Side-chain swaps in a minibinder against ribosomal RNA small subunit methyltransferase A

The target, bacterial ribosomal RNA small subunit methyltransferase A, was represented by this sequence: MSKNTNIEIKAKKKFGQNFLNNQKIIDQIVEIISPEGKNIIEIGPGMGAITKKIVQKSKKLVAYEIDNDMVEYLTKNNILNNQQIIHQDFLESDLSIYNDYQIVGNIPYYITSEILFKIIDFRQNFNKVTLMVQNEVADRIVAKINTPEYSKLSLTLQYVATVNKVLFVDKKHFEPSPKVDSAIVTIEFNKEAKNFENLKDFFKLCFLSRRKKLTWSLKTKYSNEKITKAYNTLKLSDLTRIQQLDLEKVIRLYEELEK

The 78-residue minibinder began as: DDDAVDDPDKLSPRQREAGKRLLKAVFELNALGGDDDLVLEGNALLLELGAAEVPDRKAIRIAIEAAAAEMERRIAAR

The site ran from the target's loop around Lys179, past Tyr109 and Tyr110, to a helical surface bearing Glu114, Phe117 and several lysines. The binder met it with an N-terminal loop and its first two helices. All structures were modelled, so every effect on binding was predicted rather than measured. Each candidate was made from, and compared with, the best design so far, called the parent. Swapped residues always belonged to the binder, and their contact partners to the target.

The first candidate had tryptophan in place of Phe27, a first-helix residue that rested against the target's Asn18. It ranked worse. The indole lay against Gly16 and Gln17 instead, and binder Asp9 lost its salt bridge to Lys200, suggesting that the larger ring shifted the fit.

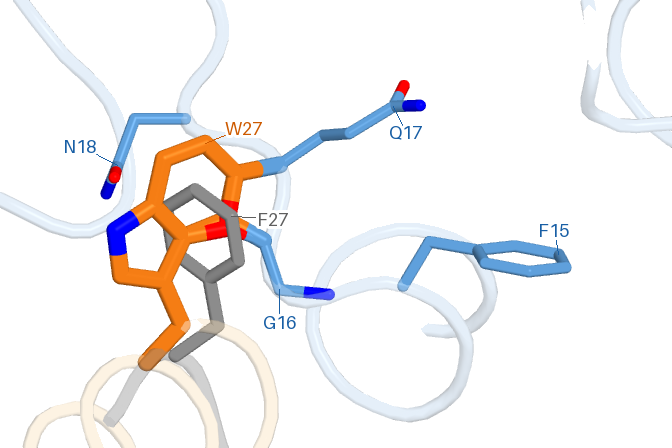
Tryptophan (orange) in place of Phe27 (gray), with target Phe15, Gly16, Gln17 and Asn18 in blue. Only one of the repeated predictions is pictured each time, with dashes for its possible hydrogen bonds; the text goes by what most predictions agree on, which may be fewer bonds.

Next came isoleucine in place of Asn30, which hydrogen-bonded from the first helix to Lys179 and the backbone of Ser177. The calculation strongly disfavored it. No reliable binding arrangement emerged, plausibly because a hydrocarbon side chain cannot make those bonds.

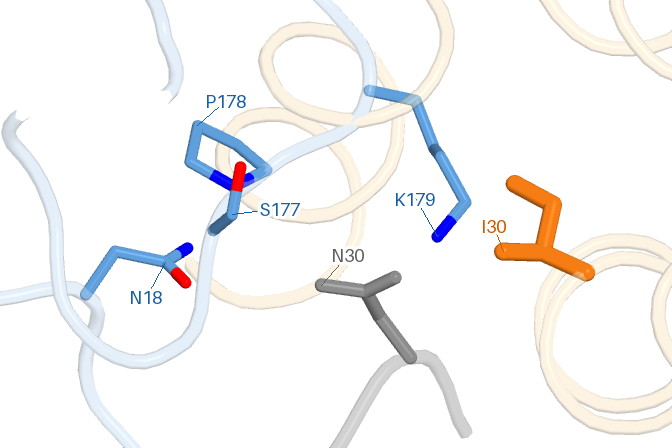
Isoleucine in place of Asn30, overlaid on the parent's pose beside target Ser177 and Lys179.

Tyrosine in place of Phe27, beside Asn18, was combined with tryptophan in place of Asp36, the second helix's salt-bridge partner for Lys179. This candidate was far inferior by the score, and its placement was uncertain. Losing the charge pair was a likely cause, though neither swap was isolated.

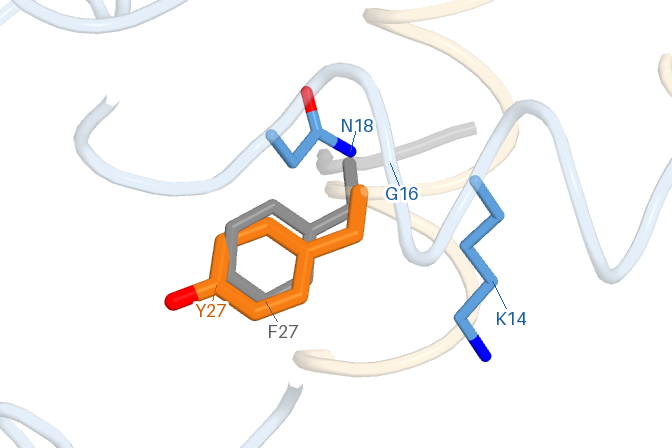
Tyrosine in place of Phe27, with target Lys14, Gly16 and Asn18.

Another candidate put alanine in place of Lys10, a loop residue lying against Glu114, and leucine in place of Asn30, the partner of Ser177 and Lys179. It ranked far worse. The model could not position it with confidence, as with isoleucine, which pointed to the missing amide without clearing the alanine.

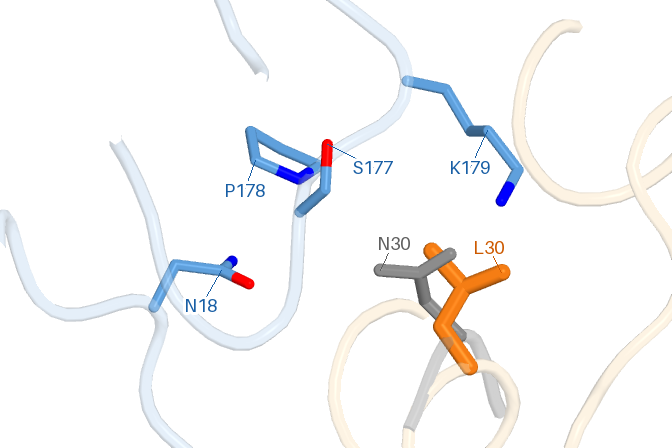
Leucine in place of Asn30, overlaid on the parent's pose beside target Ser177 and Lys179.

Leucine in place of Ala51 enlarged a second-helix residue that only grazed Arg140. The result was expected to be a much weaker binder. Its docking was unresolved, perhaps because there was too little room for the branched side chain.

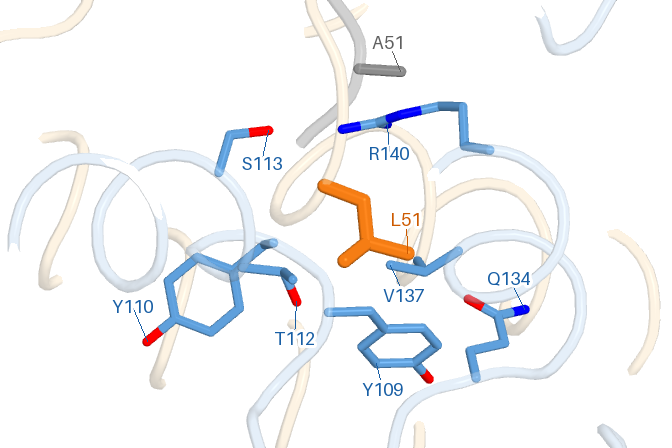
Leucine in place of Ala51, overlaid on the parent's pose near target Ser113, Val137 and Arg140.

Asparagine in place of Asp9 came with alanine in place of Lys20. The loop aspartate had touched Phe117 and formed salt bridges with Lys152 and Lys200, while the first-helix lysine brushed Tyr110. The calculation favored the pair, and this candidate became the parent. Asn9 kept the Phe117 contact without the salt bridges, Ala20 still only brushed Tyr110, and binder Pro8 left Lys204. These contacts did not explain the gain, and neither swap could be credited alone.

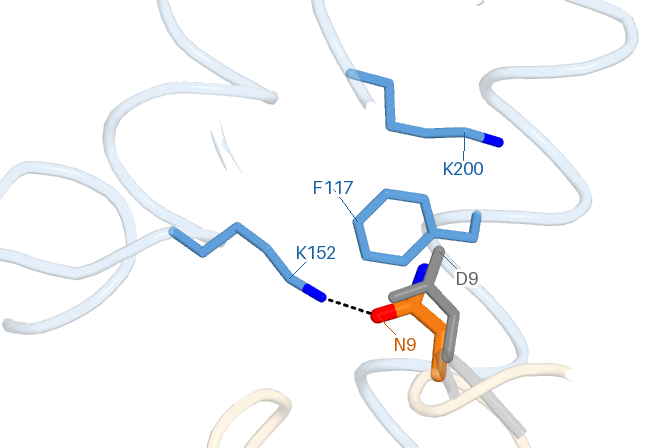
Asparagine in place of Asp9, with target Phe117, Lys152 and Lys200.

Tyrosine was then put in place of Leu46, which sat on the second helix against Tyr109 and Tyr110. The candidate ranked far below its parent. No dependable complex was predicted; a rigid ring may have crowded the target's tyrosines where an aliphatic group had fitted.

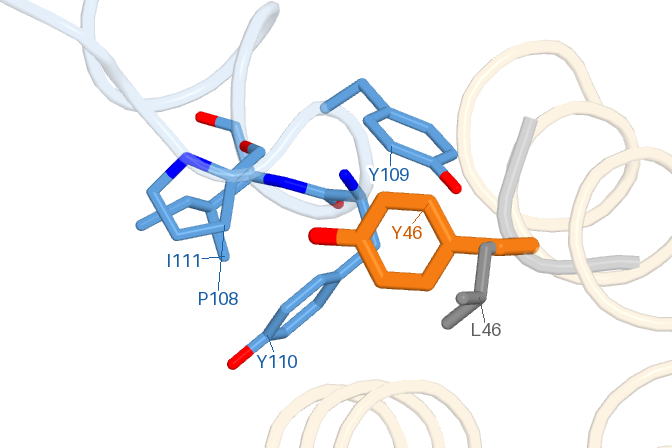
Tyrosine in place of Leu46, overlaid on the parent's pose against target Tyr109 and Tyr110.

Leucine in place of Phe27 was paired with aspartate in place of Leu47. In this parent, Phe27 contacted Lys13, Gly16, Gln17 and Pro176, and Leu47, on the second helix, contacted Gln134, Glu136 and Arg140. The pair was heavily disfavored, with no trustworthy placement. A carboxylate near Glu136 could have been repelled, although the other swap might also have contributed.

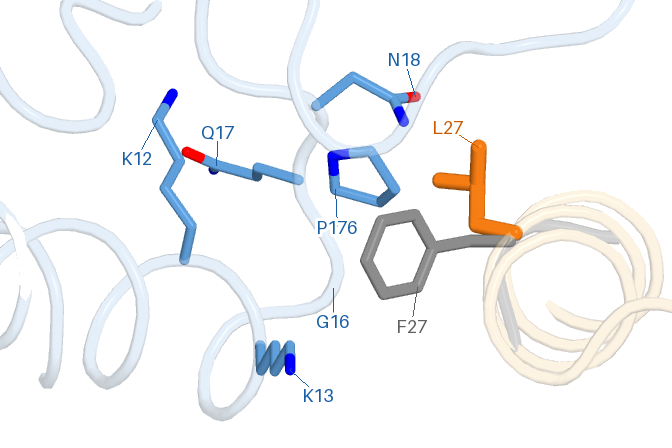
Leucine in place of Phe27, overlaid on the parent's pose near target Lys13, Gln17 and Pro176.

Tryptophan in place of Leu46 again altered the residue facing Tyr109 and Tyr110. Much weaker binding was expected. The binder had no well-defined position, which reinforced the inference that large aromatic groups fitted poorly here.

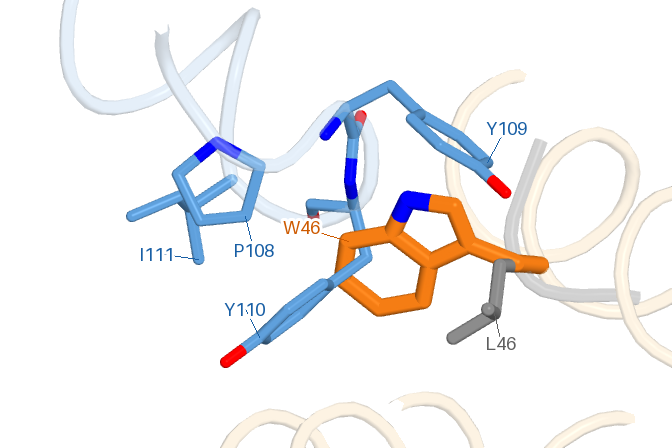
Tryptophan in place of Leu46, overlaid on the parent's pose against target Tyr109 and Tyr110.

In the N-terminal loop, methionine went in place of Leu11, which leaned on Tyr110. This candidate was inferior by the score. Methionine kept that contact, reached Ile111 and hydrogen-bonded through its backbone to Glu114, while binder Glu53 lost its contact with Ser151. That loss, or the cost of ordering a flexible side chain, may have outweighed the additions.

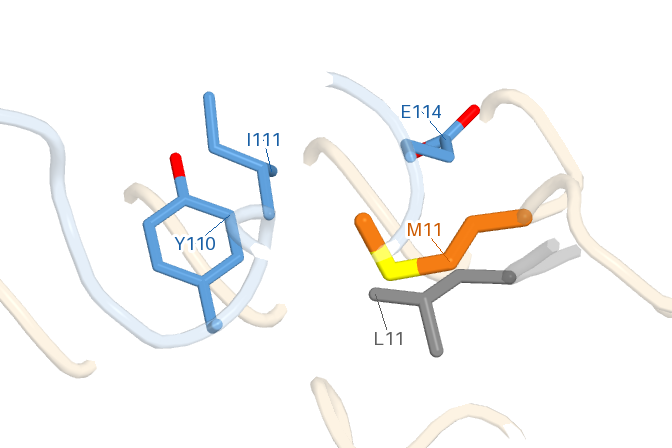
Methionine in place of Leu11, with target Tyr110, Ile111 and Glu114.

Tryptophan in place of Phe27, which touched Lys13, Gly16, Gln17 and Pro176, was next combined with valine in place of Leu46, the neighbor of Tyr109 and Tyr110. The ranking was essentially unchanged, and the parent was kept. Trp27 added contact with Lys12 and a hydrogen bond to the Gln17 backbone, and Val46 still met both tyrosines. Among other shifts, binder Glu48 gained a salt bridge to Arg140 and binder Asn43 lost its hydrogen bond to Tyr109, so gains and losses may have cancelled.

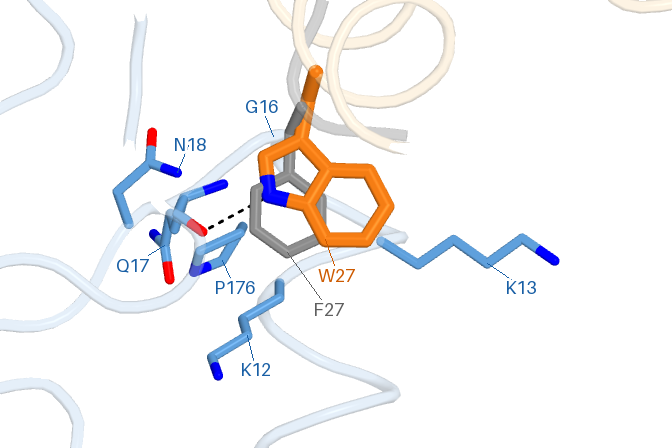
Tryptophan in place of Phe27, with target Lys12, Lys13, Gly16, Gln17 and Pro176.

Phenylalanine was introduced in place of both Gly19, a first-helix residue just within reach of Tyr110, and Val39, a second-helix residue against Lys179. The candidate ranked far worse. Its binding geometry was uncertain, and either ring could have been too bulky for its position.

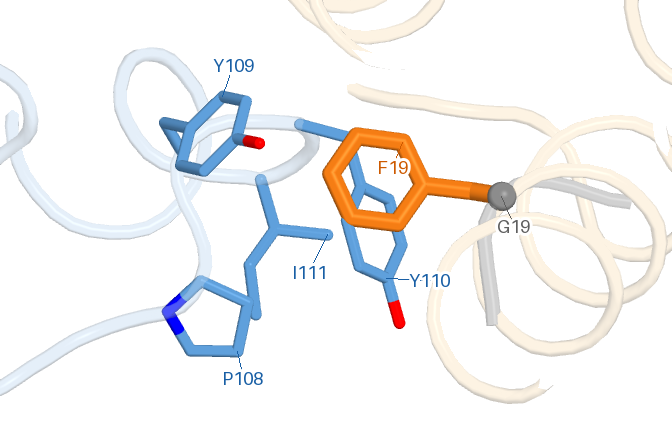
Phenylalanine in place of Gly19, overlaid on the parent's pose near target Pro108 and Tyr110.

Asparagine in place of Phe27 exchanged the ring lying against Lys13, Gly16, Gln17 and Pro176 for a small amide. This candidate was expected to be a stronger binder and became the parent. Asn27 hydrogen-bonded to the Gly16 backbone. Elsewhere in the binder, Asp7 gained a salt bridge to Lys204, Arg16 met Leu91 and the Ala20 backbone bonded to Tyr110, while Glu53 let go of Ser151 and Lys152. A compact polar group probably suited this stretch of target backbone and allowed the binder to settle differently.

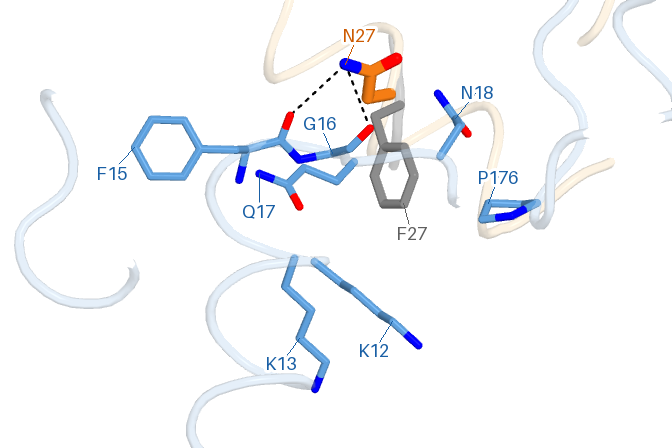
Asparagine in place of Phe27, with target Lys13, Gly16, Gln17, Asn18 and Pro176.

On the first helix, serine in place of Leu23, which touched Pro108 and Tyr110, accompanied phenylalanine in place of Lys24, which had no lasting partner. The calculation disfavored them. Ser23 retained only Tyr110, Phe24 found no regular partner either, and the shifts elsewhere included loss of binder Asp7's salt bridge. Reduced hydrophobic cover of Pro108 was a plausible cause, though it was not tested alone.

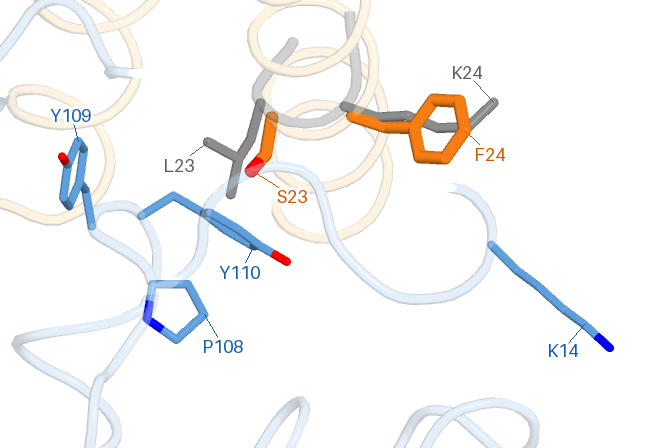
Serine in place of Leu23 and phenylalanine in place of Lys24, with target Lys14, Pro108 and Tyr110.

Glutamine in place of Glu41 neutralized a second-helix residue that made no consistent contact with the target. Superior by the score, this candidate became the parent. Gln41 likewise stayed off the interface, but binder Ala51 now rested on Arg140. The contacts gave no direct explanation; an effect of reduced negative charge was one possibility.

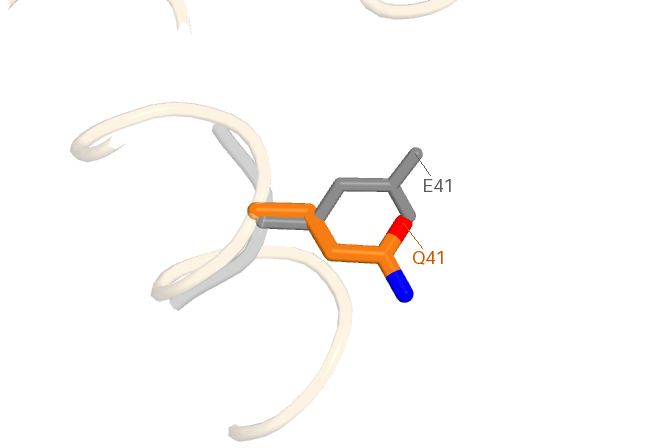
Glutamine in place of Glu41, with no target residue near enough to be drawn.

Aspartate went in place of Asn43, a second-helix residue that hydrogen-bonded to Tyr109 and touched Val180. The candidate ranked far worse. Both contacts survived, although there were shifts elsewhere, with binder Asp7 and Asn9 leaving Lys204 and binder Ala51 leaving Arg140. Since the two side chains are similar in shape, the cost of partly burying a charge was a likely reason.

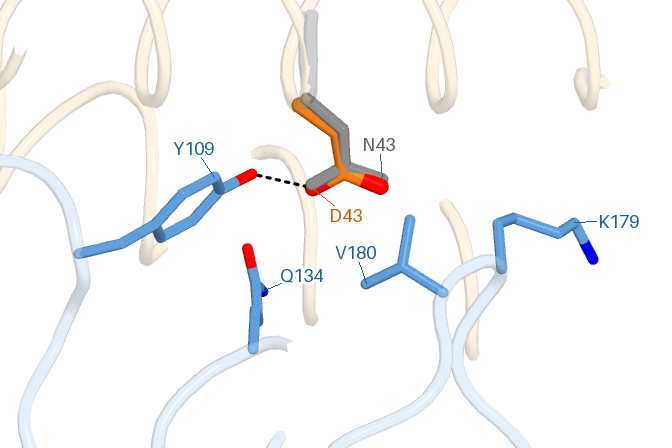
Aspartate in place of Asn43, with target Tyr109, Gln134, Lys179 and Val180.

Aspartate in place of Pro8, a loop residue against Lys204, was joined by serine in place of Asn30, which bonded to Ser177 and Lys179. A much weaker binder was predicted. Asp8 took over the Lys204 salt bridge from binder Asp7, binder Asn9 lost its hydrogen bond to Lys152, and Ser30 merely skimmed Pro176. Serine was probably too short to replace the amide, although removing proline could also have loosened the loop.

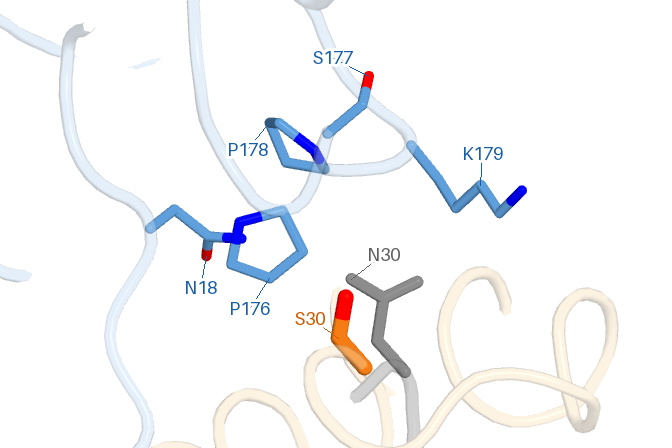
Serine in place of Asn30, with target Pro176, Ser177 and Lys179.

Glutamate in place of Leu47 put a charge on a residue then touching Tyr109, Gln134 and Glu136. It was strongly disfavored by the calculation. Glu47 stayed against Tyr109, bonded to it through the backbone and formed a salt bridge with Arg140, but no longer met Gln134 or Glu136. As with the earlier aspartate, lost packing and repulsion from Glu136 may have dominated.

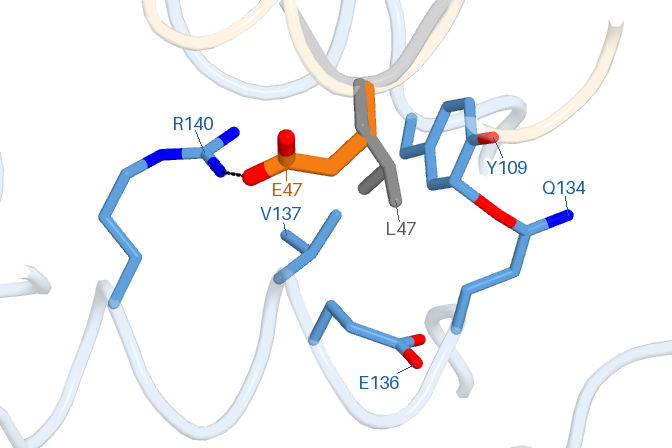
Glutamate in place of Leu47, with target Tyr109, Gln134, Glu136 and Arg140.

The best design overall carried asparagine in place of Asp9, alanine in place of Lys20, asparagine in place of Phe27 and glutamine in place of Glu41. It ranked far better than the start, and its interface was predicted with confidence, with binder Asn27 now hydrogen-bonding to the target's Asn18. Its sequence was: DDDAVDDPNKLSPRQREAGARLLKAVNELNALGGDDDLVLQGNALLLELGAAEVPDRKAIRIAIEAAAAEMERRIAAR

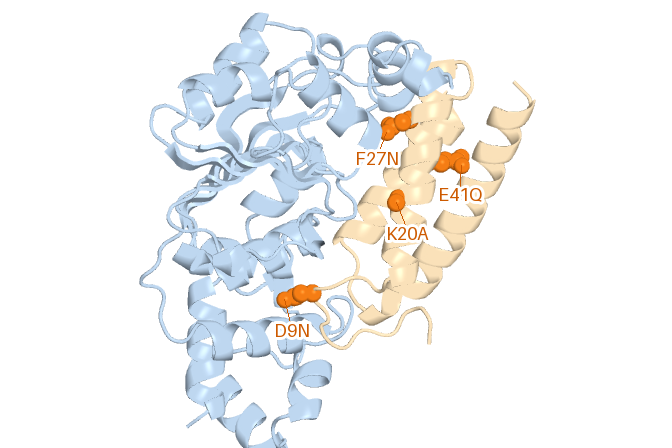
The final complex, with the target pale blue, the binder pale orange and the side chains that differ from the start as orange spheres.

The predictions favored a binder that met the target's Pro108, Tyr109 and Tyr110 with aliphatic side chains, supplied by Leu23, Leu46, Leu47 and Leu49. Around these they favored neutral amides: Asn30 for Ser177 and Lys179, Asn43 for Tyr109, and Asn27 for the segment from Gly16 to Asn18. The best design also kept Asp36, Val39 and Leu40 around the target's Lys179, and Arg16 paired with its Glu92 and Glu114, although none of these binder residues was varied alone. Glutamine was preferred at binder position 41, as was the combination of Asn9 and Ala20.

The swaps to avoid, by the same predictions, were aromatic rings at position 46, added bulk at 51, acids at 43 or 47, and loss of the amide at 30. Methionine at 11 was also disfavored, and paired swaps cast doubt on shrinking position 23 or placing large rings at 19, 36 or 39. Added contacts and salt bridges did not reliably improve the ranking; side chains of suitable size and charge appeared to matter more.